Target, a YcfA family protein from Halobacteria: MGRRRYSGEDVRKVLVNHGPFYVDRIRGDHYILRWEPPADHDSSSRTVPVPDHDDLSTGTLRAIGEQAGMKDFQAFLDWLDRNS

Starting nanobody (VHH), numbered sequentially along the chain: QVQLVESGGGSVQAGGSLRLSCVASGDINDFSIVGWFRQAPGKEREGVAALLIVFGETYYADSVKGRFTVSLDNAKNTVYLQMNSLKPEDTALYYCAADRSVRHGLPDERTYGYWGQGTQVTVSA

Structure prediction before any mutation:
Amino acid sequence: MGRRRYSGEDVRKVLVNHGPFYVDRIRGDHYILRWEPPADHDSSSRTVPVPDHDDLSTGTLRAIGEQAGMKDFQAFLDWLDRNS
Amino acid sequence: QVQLVESGGGSVQAGGSLRLSCVASGDINDFSIVGWFRQAPGKEREGVAALLIVFGETYYADSVKGRFTVSLDNAKNTVYLQMNSLKPEDTALYYCAADRSVRHGLPDERTYGYWGQGTQVTVSA
């Protein structure tokens, strides 16, 4: 086992509790998280689909981090670990 | 227990600049949000600016937009509030506040669990 496992539930809870995201809806086996900045804000809204799986692949974790606005993958994993 | 300590307050003439610092005794990255609040004499405390620590997103009250900038220096474990083009109405006691959760854009003071003691800023005409 070369890396810590991350479930979709863990990732979703960290994004919602420690990031600016909320659960917009559920689509199939995915929670669709969204962040909608204030009207005059410079940032665009973000949509982050999070699979409801027990063990997310590294590729899926990278995609989630990038969609959430965190391009440094190790920083994203460190952030998940701080808040899990 | 993590402590927040503000510094950098002082007296300045209108049009001047000051930079406030907020230093955490623990790792600032354990917080999700840091906010700056101010309270002028006879007024209620109001939110001025906020920074989402990991995401780098910033929020400003309309009265300070374009004049104030909040930033993070991870190496110094410090959040700054750069205040430019200061006006007499910016005179207030400025507080740093932080929380482990994010509740909304520029949340009201009741959503922050950690507070500094404040630093005085006085802007003379």
């Amino acid at each position: 086992m070369g890396r810590r496992r991350y479930s979709g539930e863990d990732v979703r809870k960290v994004l919602v509790n420690h990031g600016p995201f909320y659960v917009d809806r559920i689509r199939g086996d995915h929670y669709i998280l969204r962040w909608e900045p204030p009207a005059d804000h410079d940032s665009s809204s973000r949509t982050v689909p999070v699979p409801d799986h027990d063990d997310l692949s590294t590729g899926t974790l990278r995609a989630i981090g990038e969609q959430a606005g965190m391009k440094d993958f190790q920083a994203f994993l460190d952030w998940l670990d701080r808040n899990s | 227990q993590v402590q927040l300590v503000e510094s950098g307050g002082g007296s300045v003439q209108a049009g001047g600049s000051l930079r406030l610092s907020c230093v955490a005794s623990g790792d600032i990255n354990d917080f999700s949000i840091v906010g700056w609040f101010r309270q002028a004499p006879g007024k209620e405390r109001e939110g001025v600016a906020a920074l989402l620590i990991v995401f780098g997103e910033t929020y400003y009250a309309d009265s300070v937009k374009g004049r104030f900038t909040v930033s993070l220096d991870n190496a110094k474990n410090t959040v700054y509030l750069q205040m430019n083009s200061l006006k007499p109405e910016d005179t207030a006691l400025y507080y740093c506040a932080a929380d482990r959760s994010v509740r909304h854009g520029l949340p009201d003071e009741r959503t922050y669990g950690y507070w500094g003691q404040g630093t005085q800023v006085t802007v003379s005409a």

Every gain, loss and neutral effect described here is a computational estimate, and the structures too are modelled rather than measured.

The first candidate carries Y59Q in CDR2, and its predicted effect is negative. The binder's Tyr59 rests against Pro38 and His41 in a target loop, whereas glutamine reaches only His41. A broad ring probably covers this loop better than a narrow, flexible amide. The salt bridge from binder Asp27 to target Arg82 also disappears. The starting design remains the baseline.

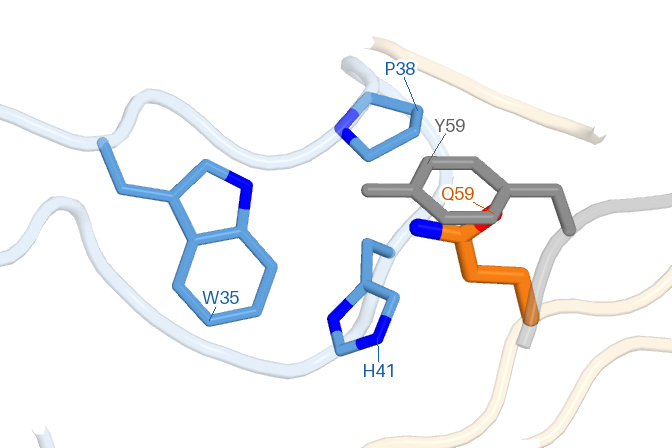
Y59Q, with the old side chain in gray, the new one in orange and target residues Trp35, Pro38 and His41 in blue. The close-ups each come from a single predicted structure, whose polar contacts are dashed; the text counts only contacts that most of the models share.

F55W, also in CDR2, has a negative predicted effect. The binder's Phe55 sits in a hydrophobic patch formed by target Pro20, Phe21, Ala68, Met70 and Trp79. Tryptophan keeps most of this packing, extends to target Gly19 and Gly69, and hydrogen bonds to the Ala68 backbone. Touching more residues does not help, perhaps because the larger ring fits less comfortably.

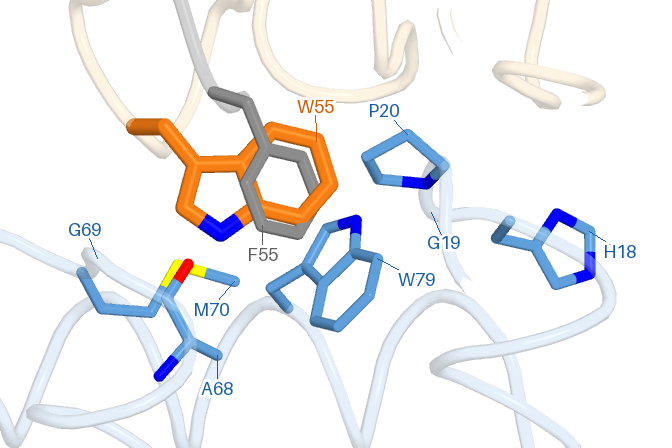
F55W among target residues including Pro20, Ala68, Met70 and Trp79.

With Y59K, the predicted effect is strongly negative. Where tyrosine lies against target Pro38 and His41, the lysine cannot be placed reliably. Losing the aromatic surface is a plausible cause, but there are no dependable new contacts to explain the size of the drop.

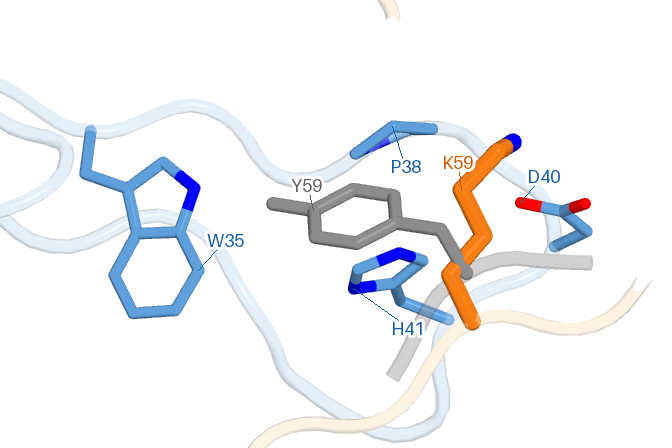
Y59K with target Trp35, Pro38, Asp40 and His41.

E57D shortens an acidic CDR2 side chain, and the predicted effect is neutral. Aspartate preserves the salt bridge to target Arg46, the hydrogen bond to Ser43 and the contact with Trp35, while giving up His41. Elsewhere, binder Asn29 meets target Arg82, and binder Ser101 bonds to the backbone of target Asn17. The carboxylate seems to matter more than its reach. The baseline keeps glutamate.

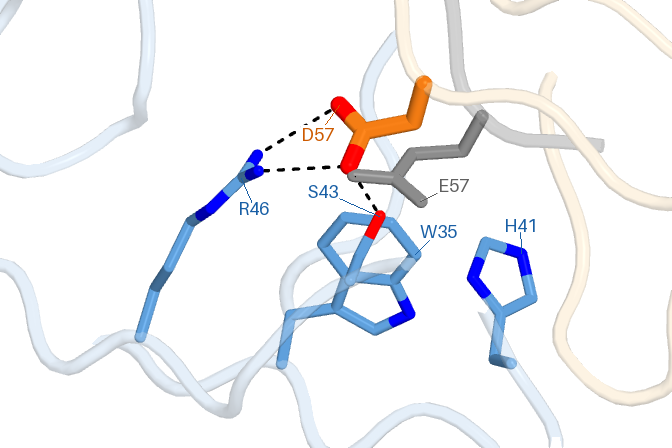
E57D beside target Trp35, His41, Ser43 and Arg46.

For V54Y in CDR2, the predicted effect is positive. Valine contacts only Met70 and Trp79 of the target. Tyrosine retains both, reaches Ala75 and hydrogen bonds to Asp78 and Arg82, while its backbone pairs with that of target Lys71. A ring tipped with a hydroxyl appears well suited to this helix, where hydrophobic and charged residues lie side by side. New hydrogen bonds also link binder Ser32 to target Trp79, and binder Ser101 and Val102 to target His18. This candidate becomes the baseline.

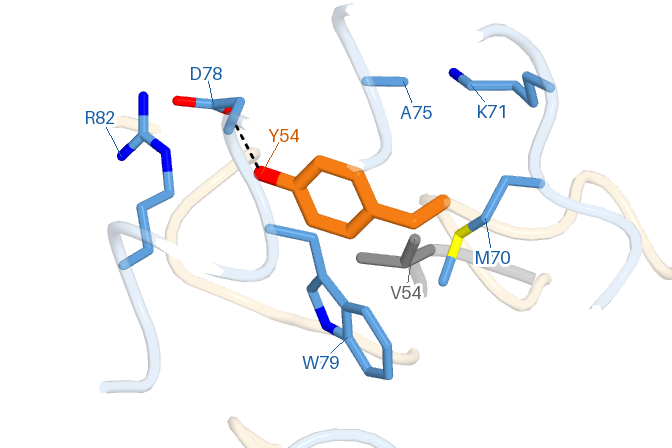
V54Y with target Met70, Lys71, Ala75, Asp78, Trp79 and Arg82.

Removing that side chain with Y54G gives a negative predicted effect. Glycine only grazes target Met70 and Trp79, and the bonds to Lys71, Asp78 and Arg82 vanish, as do the supporting bonds that arrived with tyrosine. Binder Ser32 shifts to target His18, which apparently cannot make up for the uncovered helix surface.

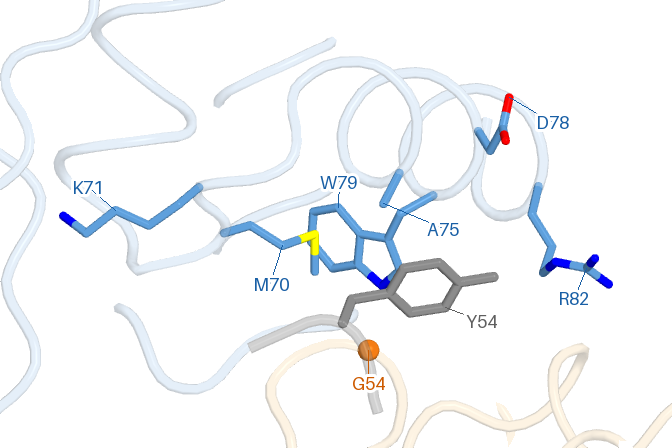
Y54G near target Met70, Lys71, Asp78, Trp79 and Arg82.

D30R reverses a charge in CDR1, with a strongly negative predicted effect. The binder's Asp30 forms a salt bridge with target Arg82, which the new arginine hardly reaches. Replacing attraction with repulsion is the likely cause. Binder Tyr54 also loses touch with target Ala75, and binder Val102 loses its backbone bond to target His18.

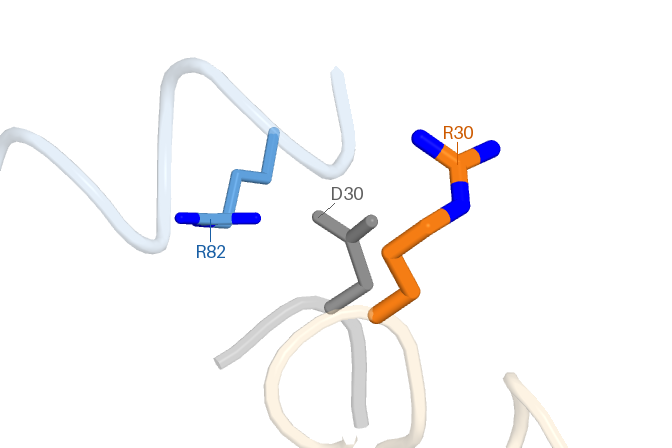
D30R and the target's Arg82.

The predicted effect of G56D, in CDR2, is positive. Glycine makes only slight contact with target Lys71, whereas aspartate lies against it and forms a main-chain hydrogen bond with target Gly69. An acid may be welcome beside the lysine, although no salt bridge appears there. In the binder framework, Lys65 gains a salt bridge to target Asp42, and Asp62 is no longer close to the like-charged target Asp40. G56D joins V54Y in the baseline.

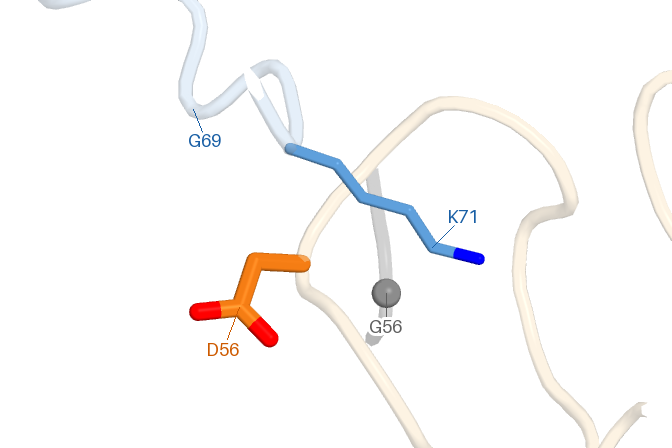
G56D next to target Gly69 and Lys71.

F55Y adds a hydroxyl to the ring, and its predicted effect is strongly negative. Tyrosine touches the same target residues as phenylalanine (Pro20, Phe21, Ala68, Met70 and Trp79), so these contacts do not explain the result. One possibility is that the hydroxyl must shed water to enter the hydrophobic patch and finds no hydrogen-bond partner in return.

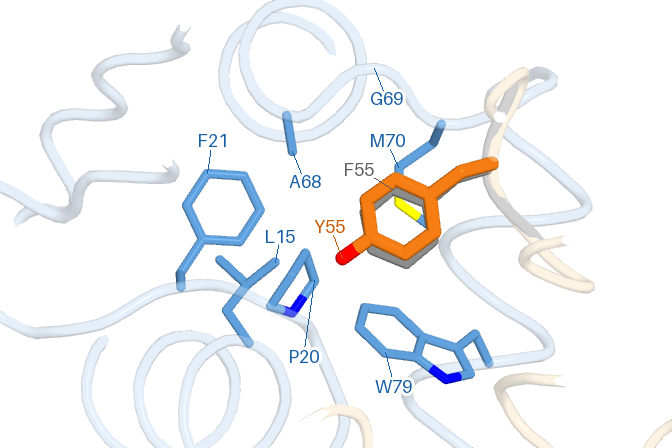
F55Y with target Leu15, Pro20, Phe21, Ala68, Met70 and Trp79.

In CDR3, V102I is neutral in its predicted effect. Both residues lie over target Gly19 and Pro20 and make the same backbone hydrogen bond with His18. The site seems to accept either β-branched hydrophobic side chain, with the extra carbon finding no new partner. Valine stays in the baseline.

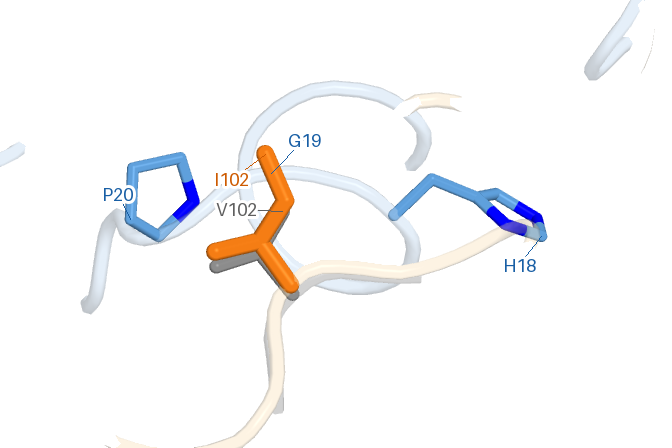
V102I alongside target His18, Gly19 and Pro20.

E57G yields a negative predicted effect. In this baseline, binder Glu57 leans on target Trp35 and His41 and hydrogen bonds to His41 and Ser43. Glycine leaves just a faint contact with Ser43, and the salt bridge from binder Lys65 to target Asp42 is lost. Nearby binder backbone groups pick up bonds to target Lys71 and Arg46, but these seem a poor replacement for the acidic side chain.

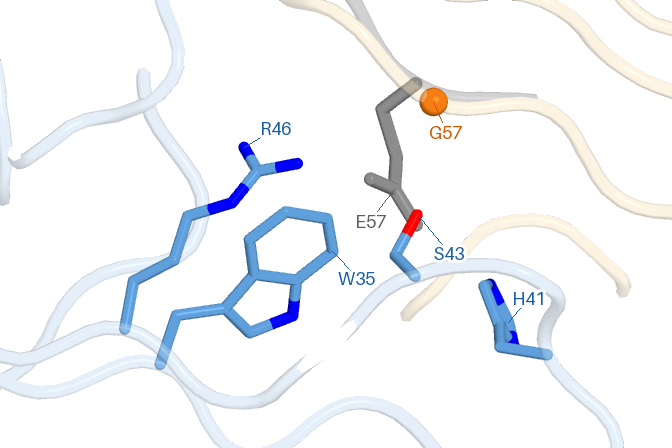
E57G near target Trp35, His41, Ser43 and Arg46.

For V102F the predicted effect is negative. Phenylalanine still covers target Gly19 and Pro20 and now reaches Trp35, but the backbone bond to His18 is gone. The neighbouring binder Ser101 also loses its hydrogen bonds to target Asn17 and His18. This suggests that the bulky ring nudges CDR3 out of position.

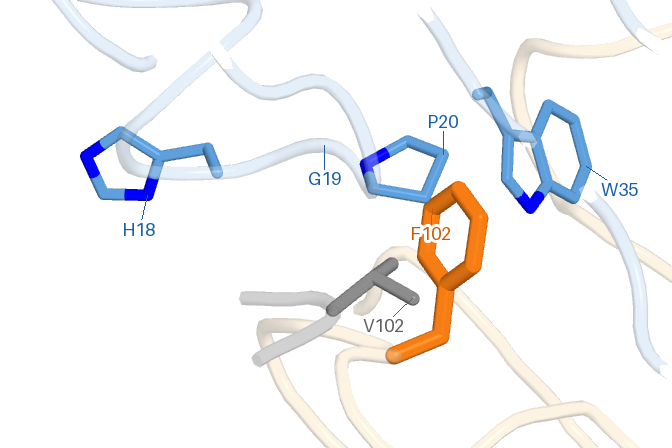
V102F with target His18, Gly19, Pro20 and Trp35.

The next candidate combines E57D, Y59A and the CDR3 substitution R100L, and their joint predicted effect is negative. Binder Asp57 keeps the contacts of glutamate. Binder Ala59 touches target Asp40 and His41 but lacks tyrosine's hydrogen bond to Asp40. Binder Leu100 only brushes target His18, where arginine lay against it and bonded to target Asn83 and the Arg82 backbone. Since E57D alone was neutral earlier, the other two substitutions are the likelier causes, though their shares cannot be separated.

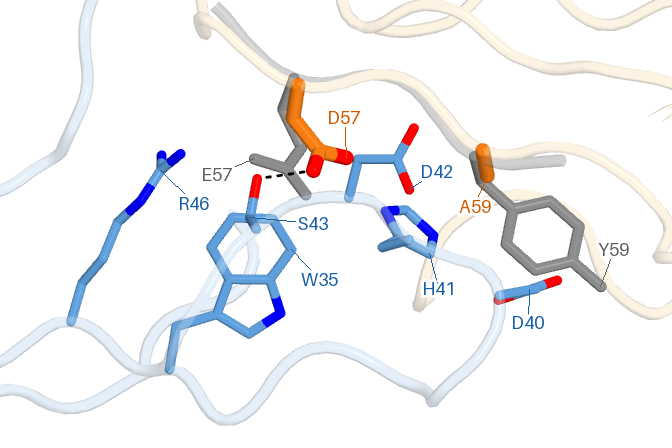
E57D and Y59A with target Trp35, Asp40, His41, Asp42, Ser43 and Arg46.

V102Q has a strongly negative predicted effect. Glutamine remains against target Gly19 and Pro20, but the hydrogen bonds to target His18 from this position's backbone and from binder Ser101 are lost, along with the salt bridge from binder Lys65 to target Asp42. Phenylalanine breaks the same His18 bonds, so a compact, β-branched side chain may be what holds this part of CDR3 in place.

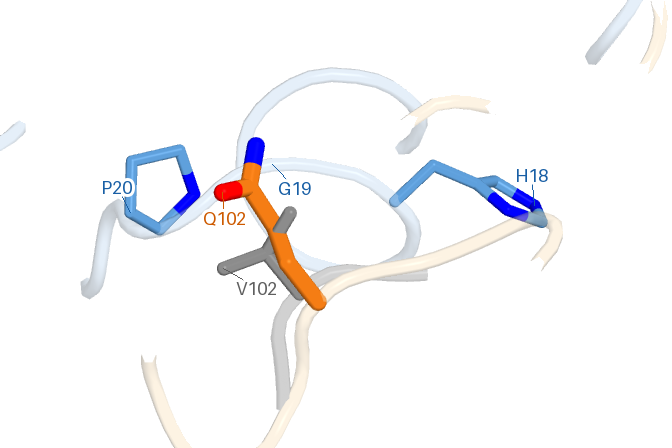
V102Q beside target His18, Gly19 and Pro20.

Together, D56G, V102I and the CDR3 substitution E109P give a positive predicted effect. Restoring binder Gly56 gives up the bond to target Gly69 and most contact with Lys71. Binder Ile102 reproduces valine's contacts, and position 109 has no lasting contact with the target as either glutamate or proline. Elsewhere, binder Leu52 and Phe55 take over from Glu57 against target Trp35, Phe55 leaves target Ala68, and binder Tyr54 settles against target Asp78. Proline might stiffen CDR3, but the contacts offer no clear explanation and no single substitution can take the credit. All three pass into the baseline.

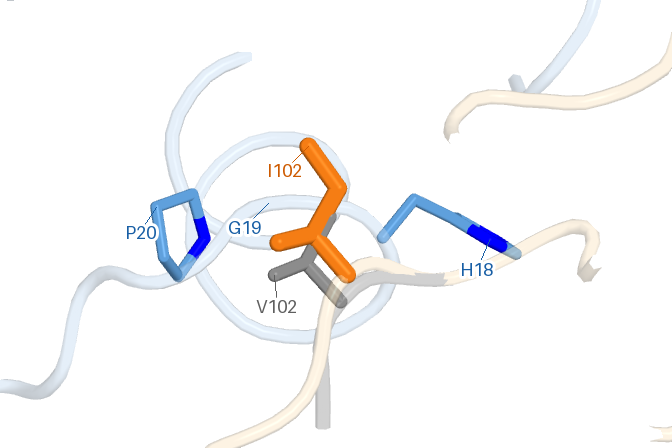
V102I shown with target His18, Gly19 and Pro20.

With F55M, the predicted effect is strongly negative. Methionine keeps target Pro20, Phe21, Trp35 and Met70 within reach but loses Gly69 and Trp79, and binder Tyr59 comes away from target Pro38. Hydrophobic character alone appears insufficient here, as a flexible chain probably cannot fill the patch the way a flat phenyl ring does.

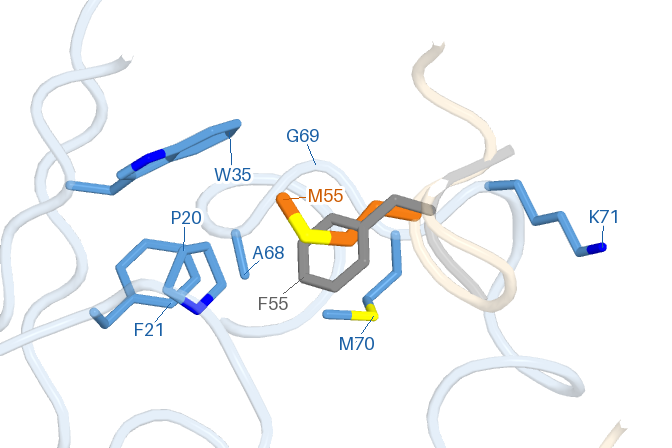
F55M among target Pro20, Phe21, Trp35, Gly69 and Met70.

N29L in CDR1, combined with Y54Q and F55L, produces a strongly negative predicted effect. In the baseline, binder Asn29 scarcely meets target Arg82, while the two binder rings cover the target helix around Trp79 and the adjoining hydrophobic patch. The placement of all three new residues is uncertain. Removing both rings is a plausible cause, though this candidate isolates none of its substitutions.

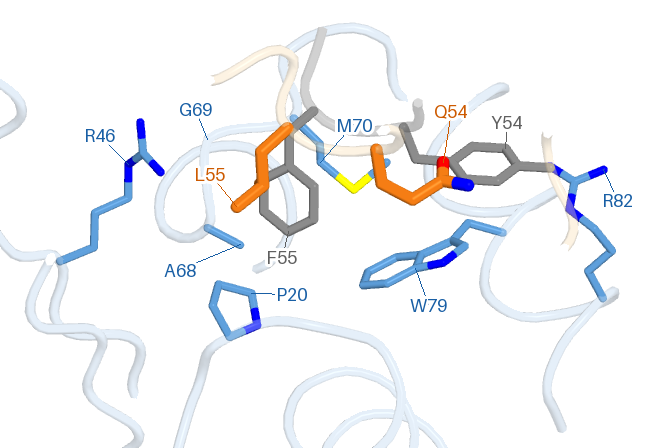
F55L and Y54Q with target residues including Pro20, Met70, Trp79 and Arg82.

Y54V restores the starting residue, and the predicted effect is strongly negative. Valine holds on to target Trp79 alone, losing the packing with Ala75 and Asp78 and the hydrogen bonds to Lys71 and Arg82. Binder Ile53 also loses its backbone bond to target Lys71, which suggests that tyrosine helps seat the surrounding CDR2 backbone.

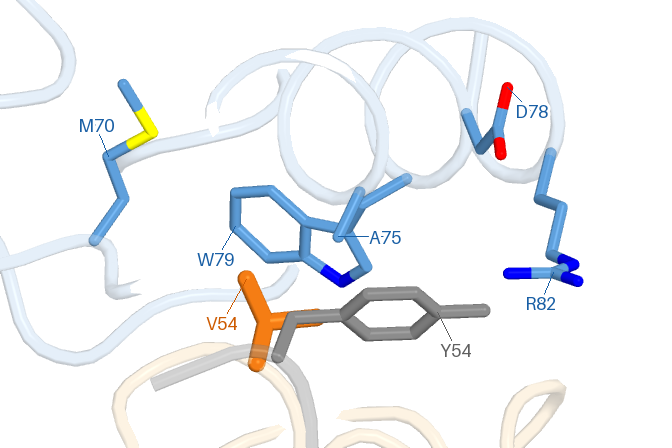
Y54V near target Met70, Ala75, Asp78, Trp79 and Arg82.

When Y54V is joined by E57D and I102V, the predicted effect is again strongly negative. Binder Val54 touches target Met70 and Trp79 without tyrosine's hydrogen bonds. Binder Asp57 keeps the salt bridge to target Arg46 and adds Trp35, His41 and Ser43, while binder Val102 retains the backbone bond to target His18. The exchanges at 57 and 102 were each neutral in earlier baselines, so the loss of tyrosine probably dominates.

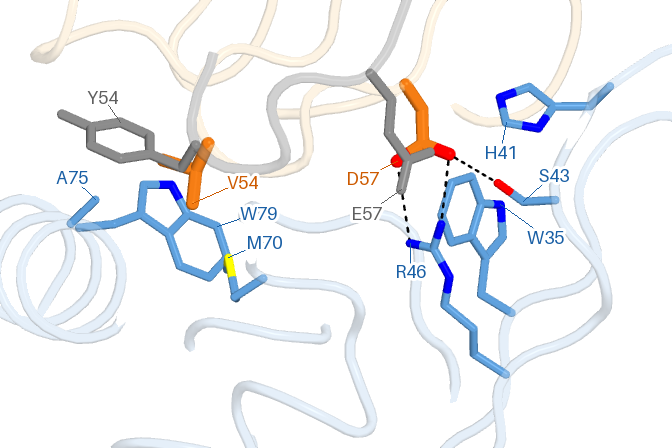
Y54V and E57D with target Trp35, His41, Ser43, Arg46, Met70 and Trp79.

The best design overall carries V54Y, V102I and E109P. Relative to the start, the predicted effect is strongly positive, and the interface is modelled with confidence.

Its sequence is: QVQLVESGGGSVQAGGSLRLSCVASGDINDFSIVGWFRQAPGKEREGVAALLIYFGETYYADSVKGRFTVSLDNAKNTVYLQMNSLKPEDTALYYCAADRSIRHGLPDPRTYGYWGQGTQVTVSA

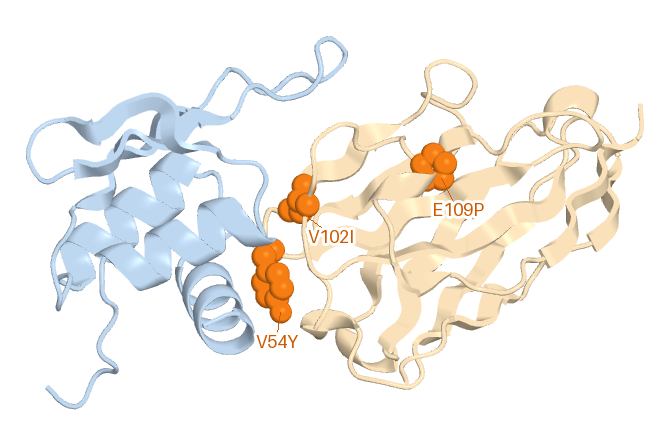
The whole final complex, with the target in pale blue, the binder in pale orange and side chains that differ from the start as orange spheres.

Against this target, the predictions favor an interface built on two adjacent aromatic residues in CDR2. Binder position 54 prefers tyrosine, which lies along the target helix at Ala75, Asp78 and Trp79 and bonds to Arg82. Binder position 55 prefers phenylalanine for the target's hydrophobic patch around Pro20, Phe21, Met70 and Trp79, where tryptophan, tyrosine and methionine all fare worse.

Around that core, the favored binder has Asp30 facing target Arg82, either acid at 57 near target Arg46, and Tyr59 against target Pro38 and His41. In CDR3, valine or isoleucine at 102 preserves the backbone bond to target His18, while proline at 109 is supported only as part of a combination. The predictions argue against a positive charge at binder position 30, small residues at 54, glycine at 57, lysine or glutamine at 59, and bulky or polar side chains at 102.